Side-chain replacements in a nanobody against a methyl-accepting chemotaxis protein

The target is a methyl-accepting chemotaxis protein from Alphaproteobacteria, or possibly one domain of it: MLTCLALVAFNVASLGDIPKMATDLEAEARTLAAVSTFSPDFVSRIEAFSGDAQRLSTSLQNAGVGQDMPCIFQGIANDAQERAAEFTDADTQTEQDAAFMNLRVLMEDTVMLAPLAASAAADRADERNIALR

The starting binder is a nanobody, numbered sequentially rather than by an antibody scheme: QVQLQESGGGLVQPGGSLRLSCAASGSITENDIVGWYRQAPGKQREPVAISILWWFVLYAEPVKGRFTISRDNAQNKVYLQMNSLKPEDTAVYYCWLYSHETGEESWGQGTQVTVSS

The two are predicted to dock like this:
């Protein structure tokens, strides 16, 4: 079982905003999965994705959504930081190719998992009689 | 495209155990997403256990603690160990694989699991 640290963040979104946060993260992941060439802002885009995944994780935890959901997106955020470091450290074509494949794997996995956060938030809103936006 | 073939299904009494196997016709890499789905009569196919993010297994809530997915990439096999079986687990179980390299998913033919007295 993955150990998940409790996180506290400012500006945590409400339960009703979680489906949009998940959809936006999915769209970010689709964009990053399609990148095949390095650019100067690429690492900062991966780091921004990591921050978005971390905010989704914290919002899920604070809203009491699912036992595993916060841990999944915290893990995604952590892995995204590692993906960014792999591009910074890549010195050879082989290392660059591996970094792109590792990023694609993470991003395609996120595309599959992000809708689960939206579904879990909808289930939680039904329990609280909160309308989803 | 990888071909998948399940085996190990059958009739078992409540509380019993079964181990499903899935043989893949090609290499399974650690990056591939692998899993098991099931479909009970009159219901939609649903995920049971998905090995994803190379470090995480997503289990459906009704099977947590009772089912364990594992894989042997050297033998190109995926397993589902099912313990403490209940009548509600009766379904056709399907092996599933998604290849990040090709963007394609593969399904097995299914194996019947029946849990009955």
């Amino acid at each position: 079982m993955l150990t998940c640290l409790a996180l506290v963040a400012f500006n945590v979104a409400s339960l009703g905003d979680i489906p949009k946060m998940a959809t936006d993260l999915e769209a970010e992941a689709r964009t990053l999965a399609a990148v095949s060439t390095f650019s100067p802002d690429f690492v900062s885009r991966i780091e921004a994705f990591s921050g978005d995944a971390q905010r989704l994780s914290t919002s899920l935890q604070n809203a009491g959504v699912g036992q595993d959901m916060p841990c999944i997106f915290q893990g995604i955020a952590n892995d995204a930081q590692e993906r960014a470091a792999e591009f910074t450290d890549a010195d050879t074509q082989t290392e660059q190719d591996a970094a792109f494949m590792n990023l694609r794997v993470l991003m395609e996995d996120t595309v599959m998992l992000a809708p689960l956060a939206a579904s879990a938030a909808a289930d939680r809103a039904d329990e609280r009689n909160i309308a989803l936006r | 495209q990888v071909q998948l073939q399940e085996s190990g299904g059958g009739l078992v009494q409540p509380g019993g155990s079964l181990r499903l196997s899935c043989a893949a016709s090609g290499s399974i890499t650690e990056n591939d997403i692998v899993g098991w789905y099931r479909q009970a009569p009159g219901k939609q196919r649903e995920p049971v256990a998905i090995s994803i993010l190379w470090w995480f297994v997503l289990y459906a809530e009704p099977v947590k603690g009772r089912f364990t997915i594992s894989r042997d990439n050297a033998q190109n096999k995926v397993y589902l160990q099912m313990n403490s079986l209940k009548p509600e687990d009766t379904a056709v179980y399907y092996c599933w694989l998604y290849s990040h390299e090709t963007g394609e998913e593969s399904w097995g033919q299914g194996t019947q699991v029946t849990v009955s007295s």

All structures and outcomes here come from computed predictions, not from measurements.

1. Q: The starting nanobody is the first template, meaning the best design so far. Its Ile33 in CDR1 rests on target Met112, and its Ile52 in CDR2 touches target Asp109, Met112 and Leu113. Are I33F and I52Y together likely to make it stickier? A: No, likely far less sticky. No reliable bound arrangement emerges. Two aromatic rings may crowd the area around target Met112, though neither can be blamed individually.

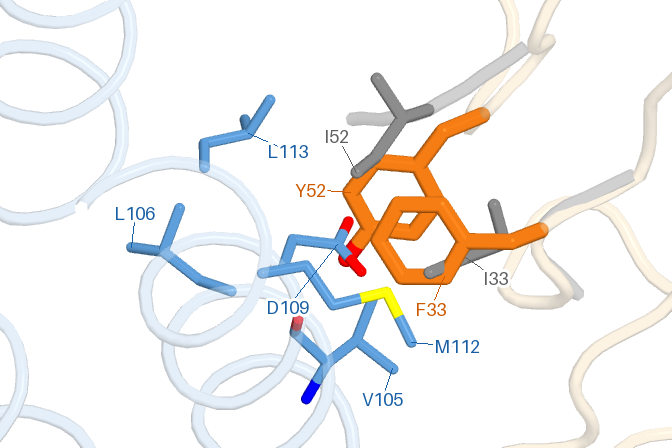
I33F and I52Y overlaid on the template's pose near target Asp109, Met112 and Leu113, with old side chains gray, new ones orange and target residues blue. These views use one predicted model apiece and draw its polar contacts as dashes; the text follows the consensus of the predictions, so the two can differ.

2. Q: Binder Leu53 in CDR2 lies against target Ile76, Asp109 and Leu113, and its backbone hydrogen-bonds to Asp109. Does L53H favour binding or disfavour it? A: It is predicted to disfavour binding strongly. The variant cannot be placed with confidence. A polar ring probably suits the greasy surface of target Ile76 and Leu113 poorly.

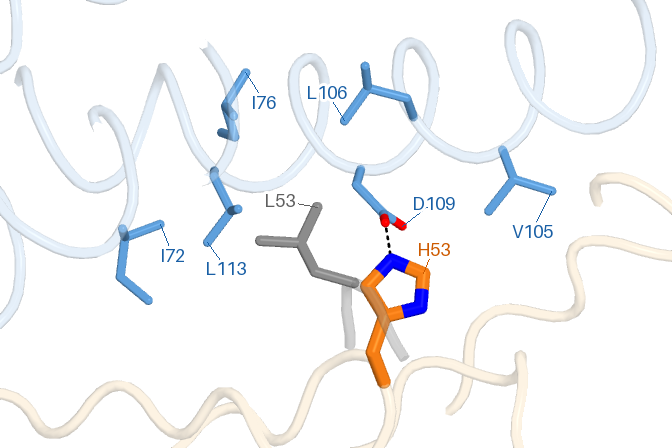
L53H with target Ile76, Asp109 and Leu113.

3. Q: Binder Ile33 touches only target Met112. Is the I33R variant a stronger or weaker binder than the template? A: Much stronger, by prediction, and it becomes the template. Arg33 keeps the methionine contact and adds a salt bridge to target Asp109. Elsewhere, binder Trp54 gains contact with target Asn102 and Val105, while binder Phe56 leaves target Asp68. Arginine plausibly fits because its stem supplies packing while its charged tip reaches the acid.

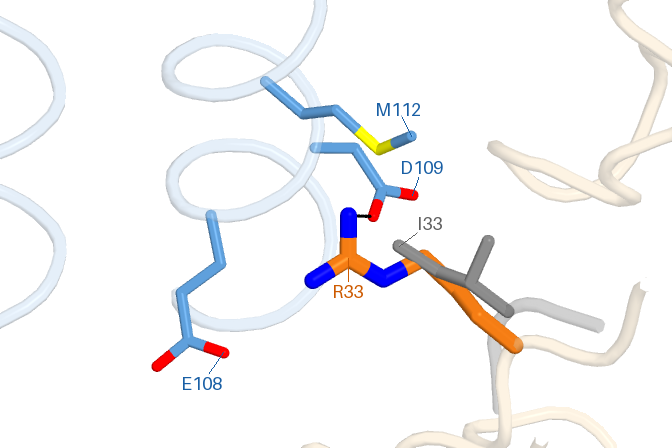
I33R with target Glu108, Asp109 and Met112.

4. Q: Binder Trp54 touches target Arg83, Asn102, Val105 and Leu106. Binder His100 in CDR3 sits against target Val105 and Glu108, hydrogen-bonding to Glu108, Asp109 and, through its backbone, Arg104. Is the effect of W54R plus H100K on affinity positive, negative or null? A: The computed effect is strongly negative. There is no dependable complex to inspect. Losing the tryptophan's broad packing, the histidine's hydrogen bonds, or both could be responsible.

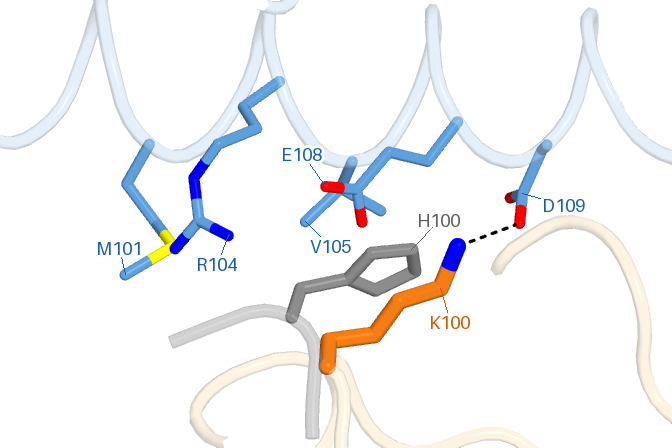
H100K with target Arg104, Val105, Glu108 and Asp109.

5. Q: Binder Arg33 pairs with target Asp109 and leans on Met112. Is R33K likely to make the binder stickier? A: No, likely much less sticky. Its position on the target becomes uncertain. Lysine keeps the positive charge, so charge alone seems insufficient. Arginine's longer reach and flat tip, with several hydrogen-bond donors, may be what matters.

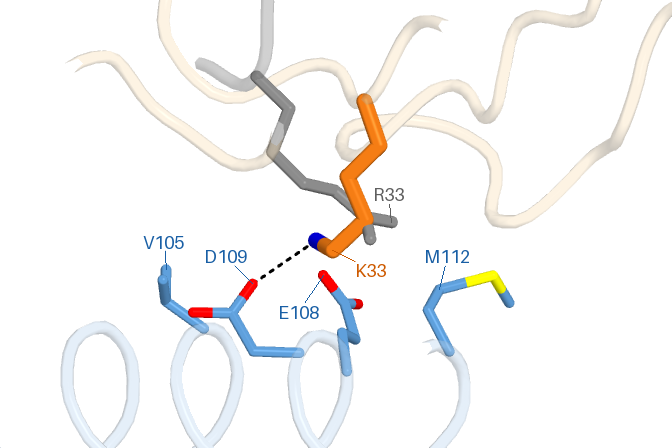
R33K beside target Glu108, Asp109 and Met112.

6. Q: Binder Trp54 covers target Arg83, Asn102, Val105 and Leu106, while binder Gly103 in CDR3 just grazes target Arg104. Do W54R and G103R together favour binding or disfavour it? A: They favour it in the prediction, and both join Arg33 in the template. Arg54 hydrogen-bonds to target Asn102 and still touches Val105. Arg103 forms a salt bridge with target Glu108, hydrogen-bonds to the backbone of target Ala33, and lies against Arg104 and Glu108. These gains may outweigh its closeness to the like-charged Arg104 and a lost contact between binder Phe56 and target Leu2. Neither replacement can take sole credit.

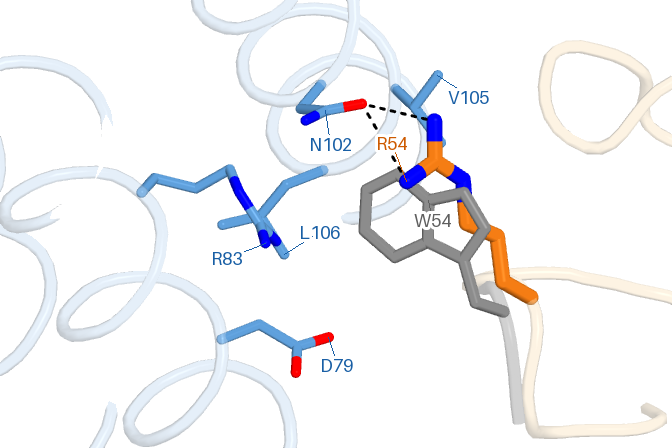
W54R with target Arg83, Asn102, Val105 and Leu106.

7. Q: Binder Leu53 nestles among target Ile76, Asp109 and Leu113. Is the L53D variant a stronger or weaker binder than the template? A: It is predicted to be far weaker. No convincing binding geometry is found. Aspartate probably gives up hydrophobic packing while placing a negative charge beside target Asp109.

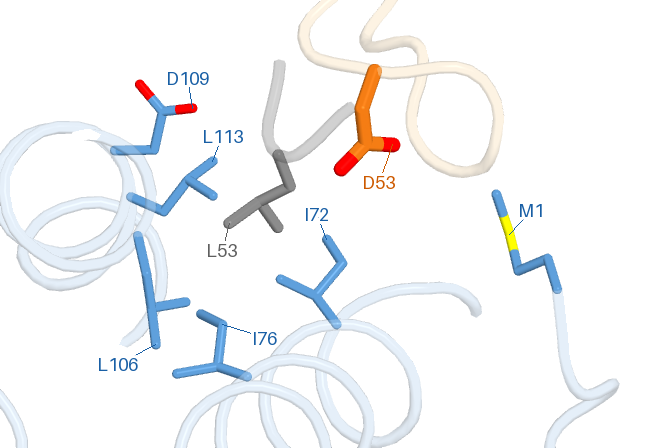
L53D overlaid on the template's pose near target Ile76, Asp109 and Leu113.

8. Q: Binder Ile50 in CDR2 only brushes target Met112. Binder Glu101 in CDR3 touches target Met101, and its backbone hydrogen-bonds to target Arg104. Is the effect of I50F plus E101W on affinity positive, negative or null? A: Strongly negative, as modelled. Phe50 settles onto target Met112, but Trp101 hardly reaches target Met101 and loses the backbone bond. Binder Arg33 trades its hydrogen bond to the backbone of target Glu108 for a salt bridge with that residue. Binder Asn31 leaves target Met101, and binder Arg54 leaves target Val105 and nears the like-charged Arg83. The added bulk may shift the whole interface, through either replacement or both.

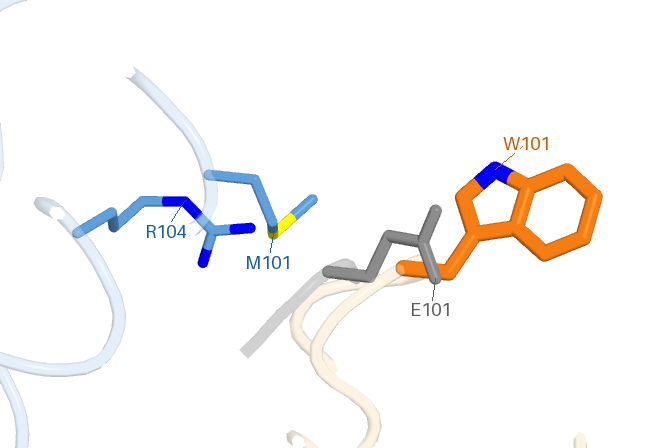
E101W with target Met101 and Arg104.

9. Q: Binder Arg33 engages target Asp109, Met112 and the backbone of Glu108. Binder Tyr98 in CDR3 touches and hydrogen-bonds to that same glutamate. Are R33F and Y98F together likely to make the binder stickier? A: No, likely far less sticky. The modelled complex is too uncertain to read. Neither new side chain can make the old polar contacts, and the earlier sensitivity of position 33 makes R33F the likelier cause.

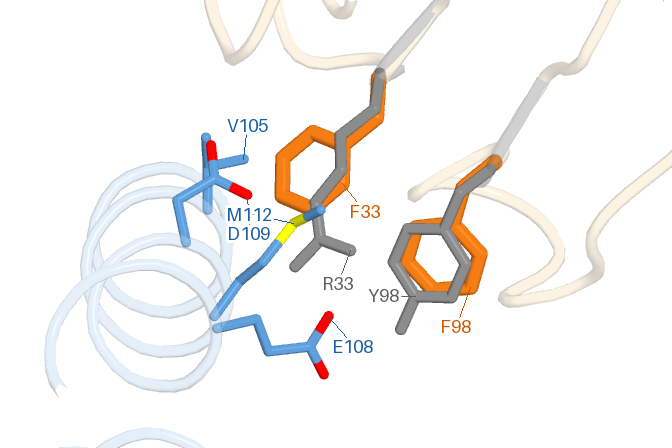
R33F and Y98F overlaid on the template's pose near target Glu108, Asp109 and Met112.

10. Q: Binder Arg33 spans target Glu108, Asp109 and Met112. Does R33H favour binding or disfavour it? A: It is predicted to disfavour binding, though not drastically. His33 touches and hydrogen-bonds to target Asp109, but the salt bridge, the backbone bond to Glu108 and the Met112 contact disappear. Shorter and mostly neutral, histidine seems to do only part of arginine's job.

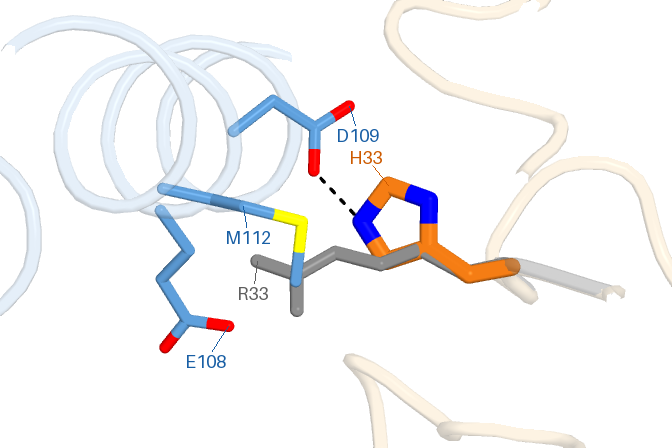
R33H with target Glu108, Asp109 and Met112.

11. Q: Binder Tyr98 and Arg103 both hold target Glu108, and Arg103 also reaches target Ala33 and Arg104. Is the variant with Y98N and R103N a stronger or weaker binder than the template? A: Much weaker, by prediction. Neither asparagine keeps a consistent contact with the target, probably because both are too short. Binder Arg33 switches from the backbone of target Glu108 to a salt bridge with it, while binder Asn31 and Arg54 lose target Met101 and Val105, respectively. Each replacement's share of the loss is unknown.

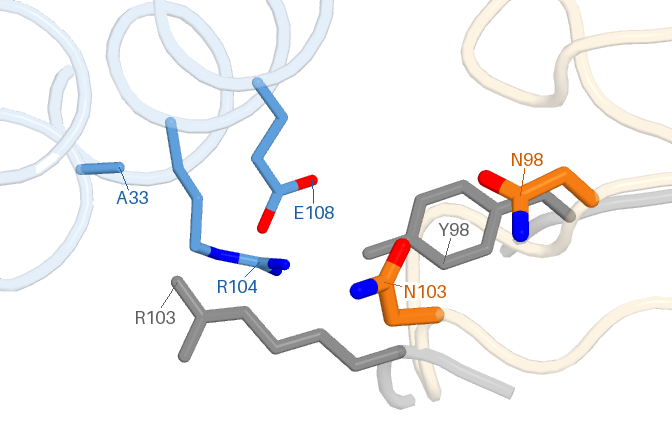
Y98N and R103N with target Ala33, Arg104 and Glu108.

12. Q: Binder Leu58 in CDR2 meets target Leu116, and binder Tyr98 hydrogen-bonds to target Glu108. Is the effect of L58M plus Y98R on affinity positive, negative or null? A: The predicted effect is strongly negative. With no trustworthy placement of the binder, contacts cannot explain the result or separate the replacements. Adding a positive charge near an acid evidently guarantees no gain.

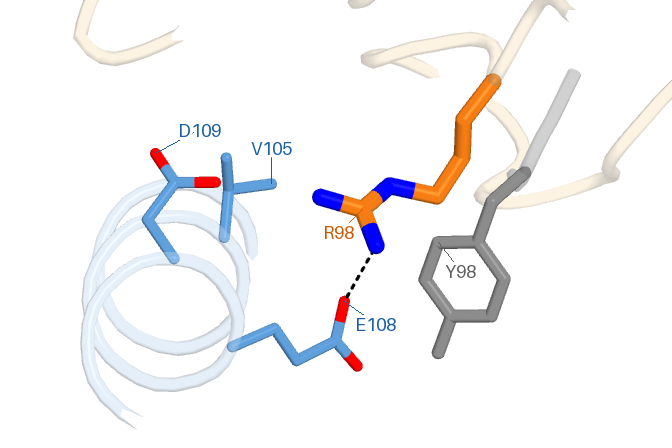
Y98R with target Val105, Glu108 and Asp109.

13. Q: Binder His100 contacts target Arg104 and Val105 and hydrogen-bonds to both Glu108 and Asp109. Is H100K alone likely to make the binder stickier? A: No, likely much less sticky. The binder has no well-defined position on the target. A flexible lysine probably cannot reproduce the ring's packing and directed hydrogen bonds. This replacement could therefore account for the loss in trial 4.

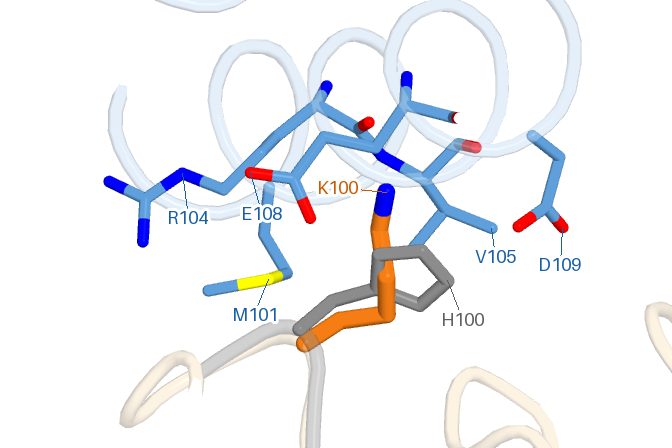
H100K overlaid on the template's pose near target Arg104, Val105, Glu108 and Asp109.

14. Q: Binder Asn31 in CDR1 rests on target Met101 and Val105, while binder Arg33 holds target Glu108, Asp109 and Met112. Do N31Y and R33Y together favour binding or disfavour it? A: They strongly disfavour it in the prediction. No reliable contacts can be assigned. Losing the arginine is a plausible cause, consistent with its other replacements, and the effect of Tyr31 remains unresolved.

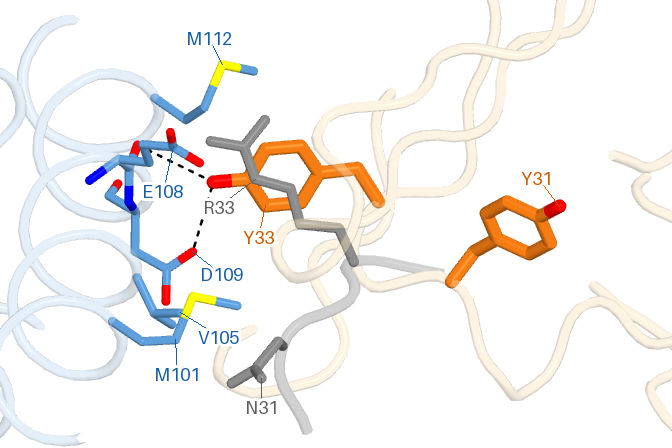
N31Y and R33Y with target Met101, Val105, Asp109 and Met112.

15. Q: Binder Glu30 in CDR1 makes glancing contact with target Val105. Is the E30S variant a stronger or weaker binder than the template? A: Neither; it is predicted to be about on par, so the template keeps Glu30. Ser30 skims target Val105 just as lightly, and binder Phe56 regains contact with target Leu2. This position appears to contribute little.

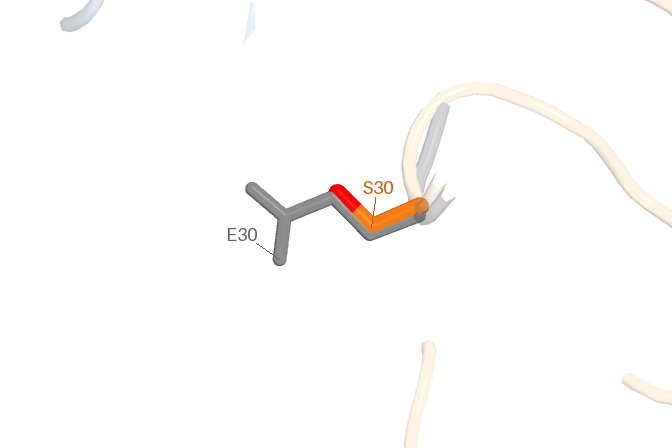
E30S, with no target residue near enough to be drawn.

16. Q: Binder Tyr98 lies against target Glu108 and hydrogen-bonds to it. Is the effect of Y98F alone on affinity positive, negative or null? A: Roughly null, as computed, and the template keeps Tyr98. Phe98 loses the hydrogen bond and scarcely contacts the glutamate. The hydroxyl seems dispensable, perhaps because binder His100 and Arg103 also engage that acid. This points to R33F as the main problem in trial 9.

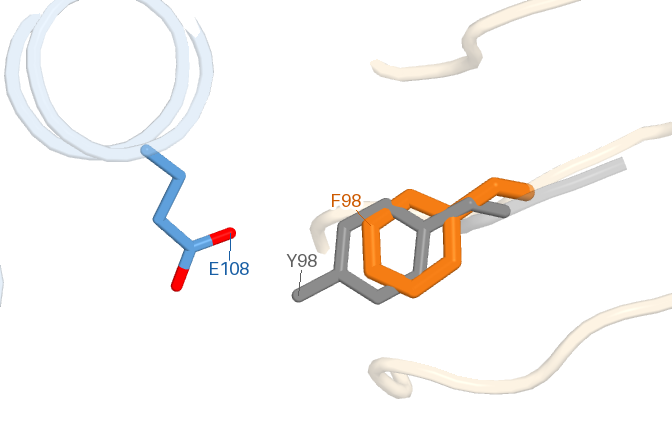
Y98F beside target Glu108.

17. Q: Binder Leu53 touches target Ile76, Asp109 and Leu113. Is L53V likely to make the binder stickier? A: No, likely far less sticky. Val53 keeps the packing and backbone hydrogen bond with target Asp109 but no longer reaches Ile76 or Leu113. Binder Asn31 and Arg54 also lose target Met101 and Val105, respectively. Taken with L53H and L53D, this suggests that the site needs both leucine's length and its hydrophobicity.

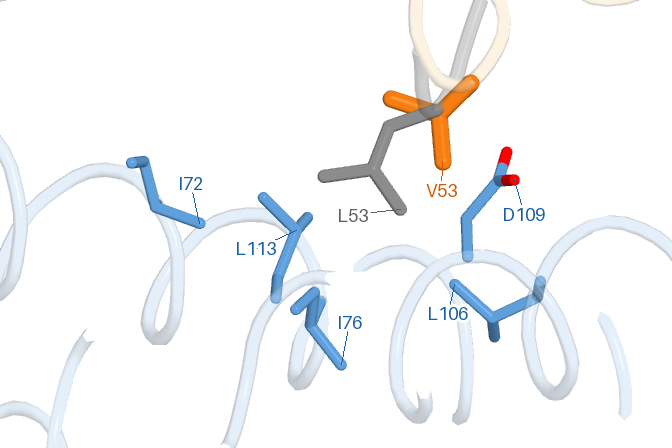
L53V with target Ile76, Asp109 and Leu113.

The best design is the template from trial 6, which carries I33R, W54R and G103R and is predicted to bind far better than the start, with a confidently modelled interface: QVQLQESGGGLVQPGGSLRLSCAASGSITENDRVGWYRQAPGKQREPVAISILRWFVLYAEPVKGRFTISRDNAQNKVYLQMNSLKPEDTAVYYCWLYSHETREESWGQGTQVTVSS

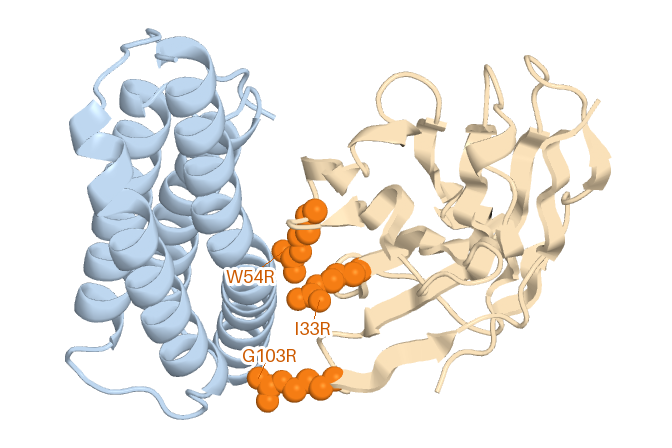
The final complex, with the target pale blue, the binder pale orange and the side chains from I33R, W54R and G103R as orange spheres.

The predictions favour a binder that surrounds two acids on a target helix, Glu108 and Asp109, while covering the hydrophobic surface beside them. Single replacements give the clearest support to three binder residues: Arg33 for target Asp109 and Met112, Leu53 for target Ile76 and Leu113, and His100 for both acids. Binder Arg54 and Arg103 are favoured as a pair, reaching target Asn102 and Glu108.

The modelled interface also includes binder Ile52 and Leu58 on target Met112, Leu113 and Leu116, binder Trp55 and Phe56 around target Ile72, and binder Lys64 paired with target Asp68, although none is varied alone. The binder tolerates serine at 30 and phenylalanine at 98.

The predictions argue against lysine as a stand-in for Arg33 or His100, histidine at 33, and a shorter or polar residue at 53. New aromatic rings at binder positions 31, 33, 50, 52 and 101 also fare poorly, but that evidence comes from paired replacements.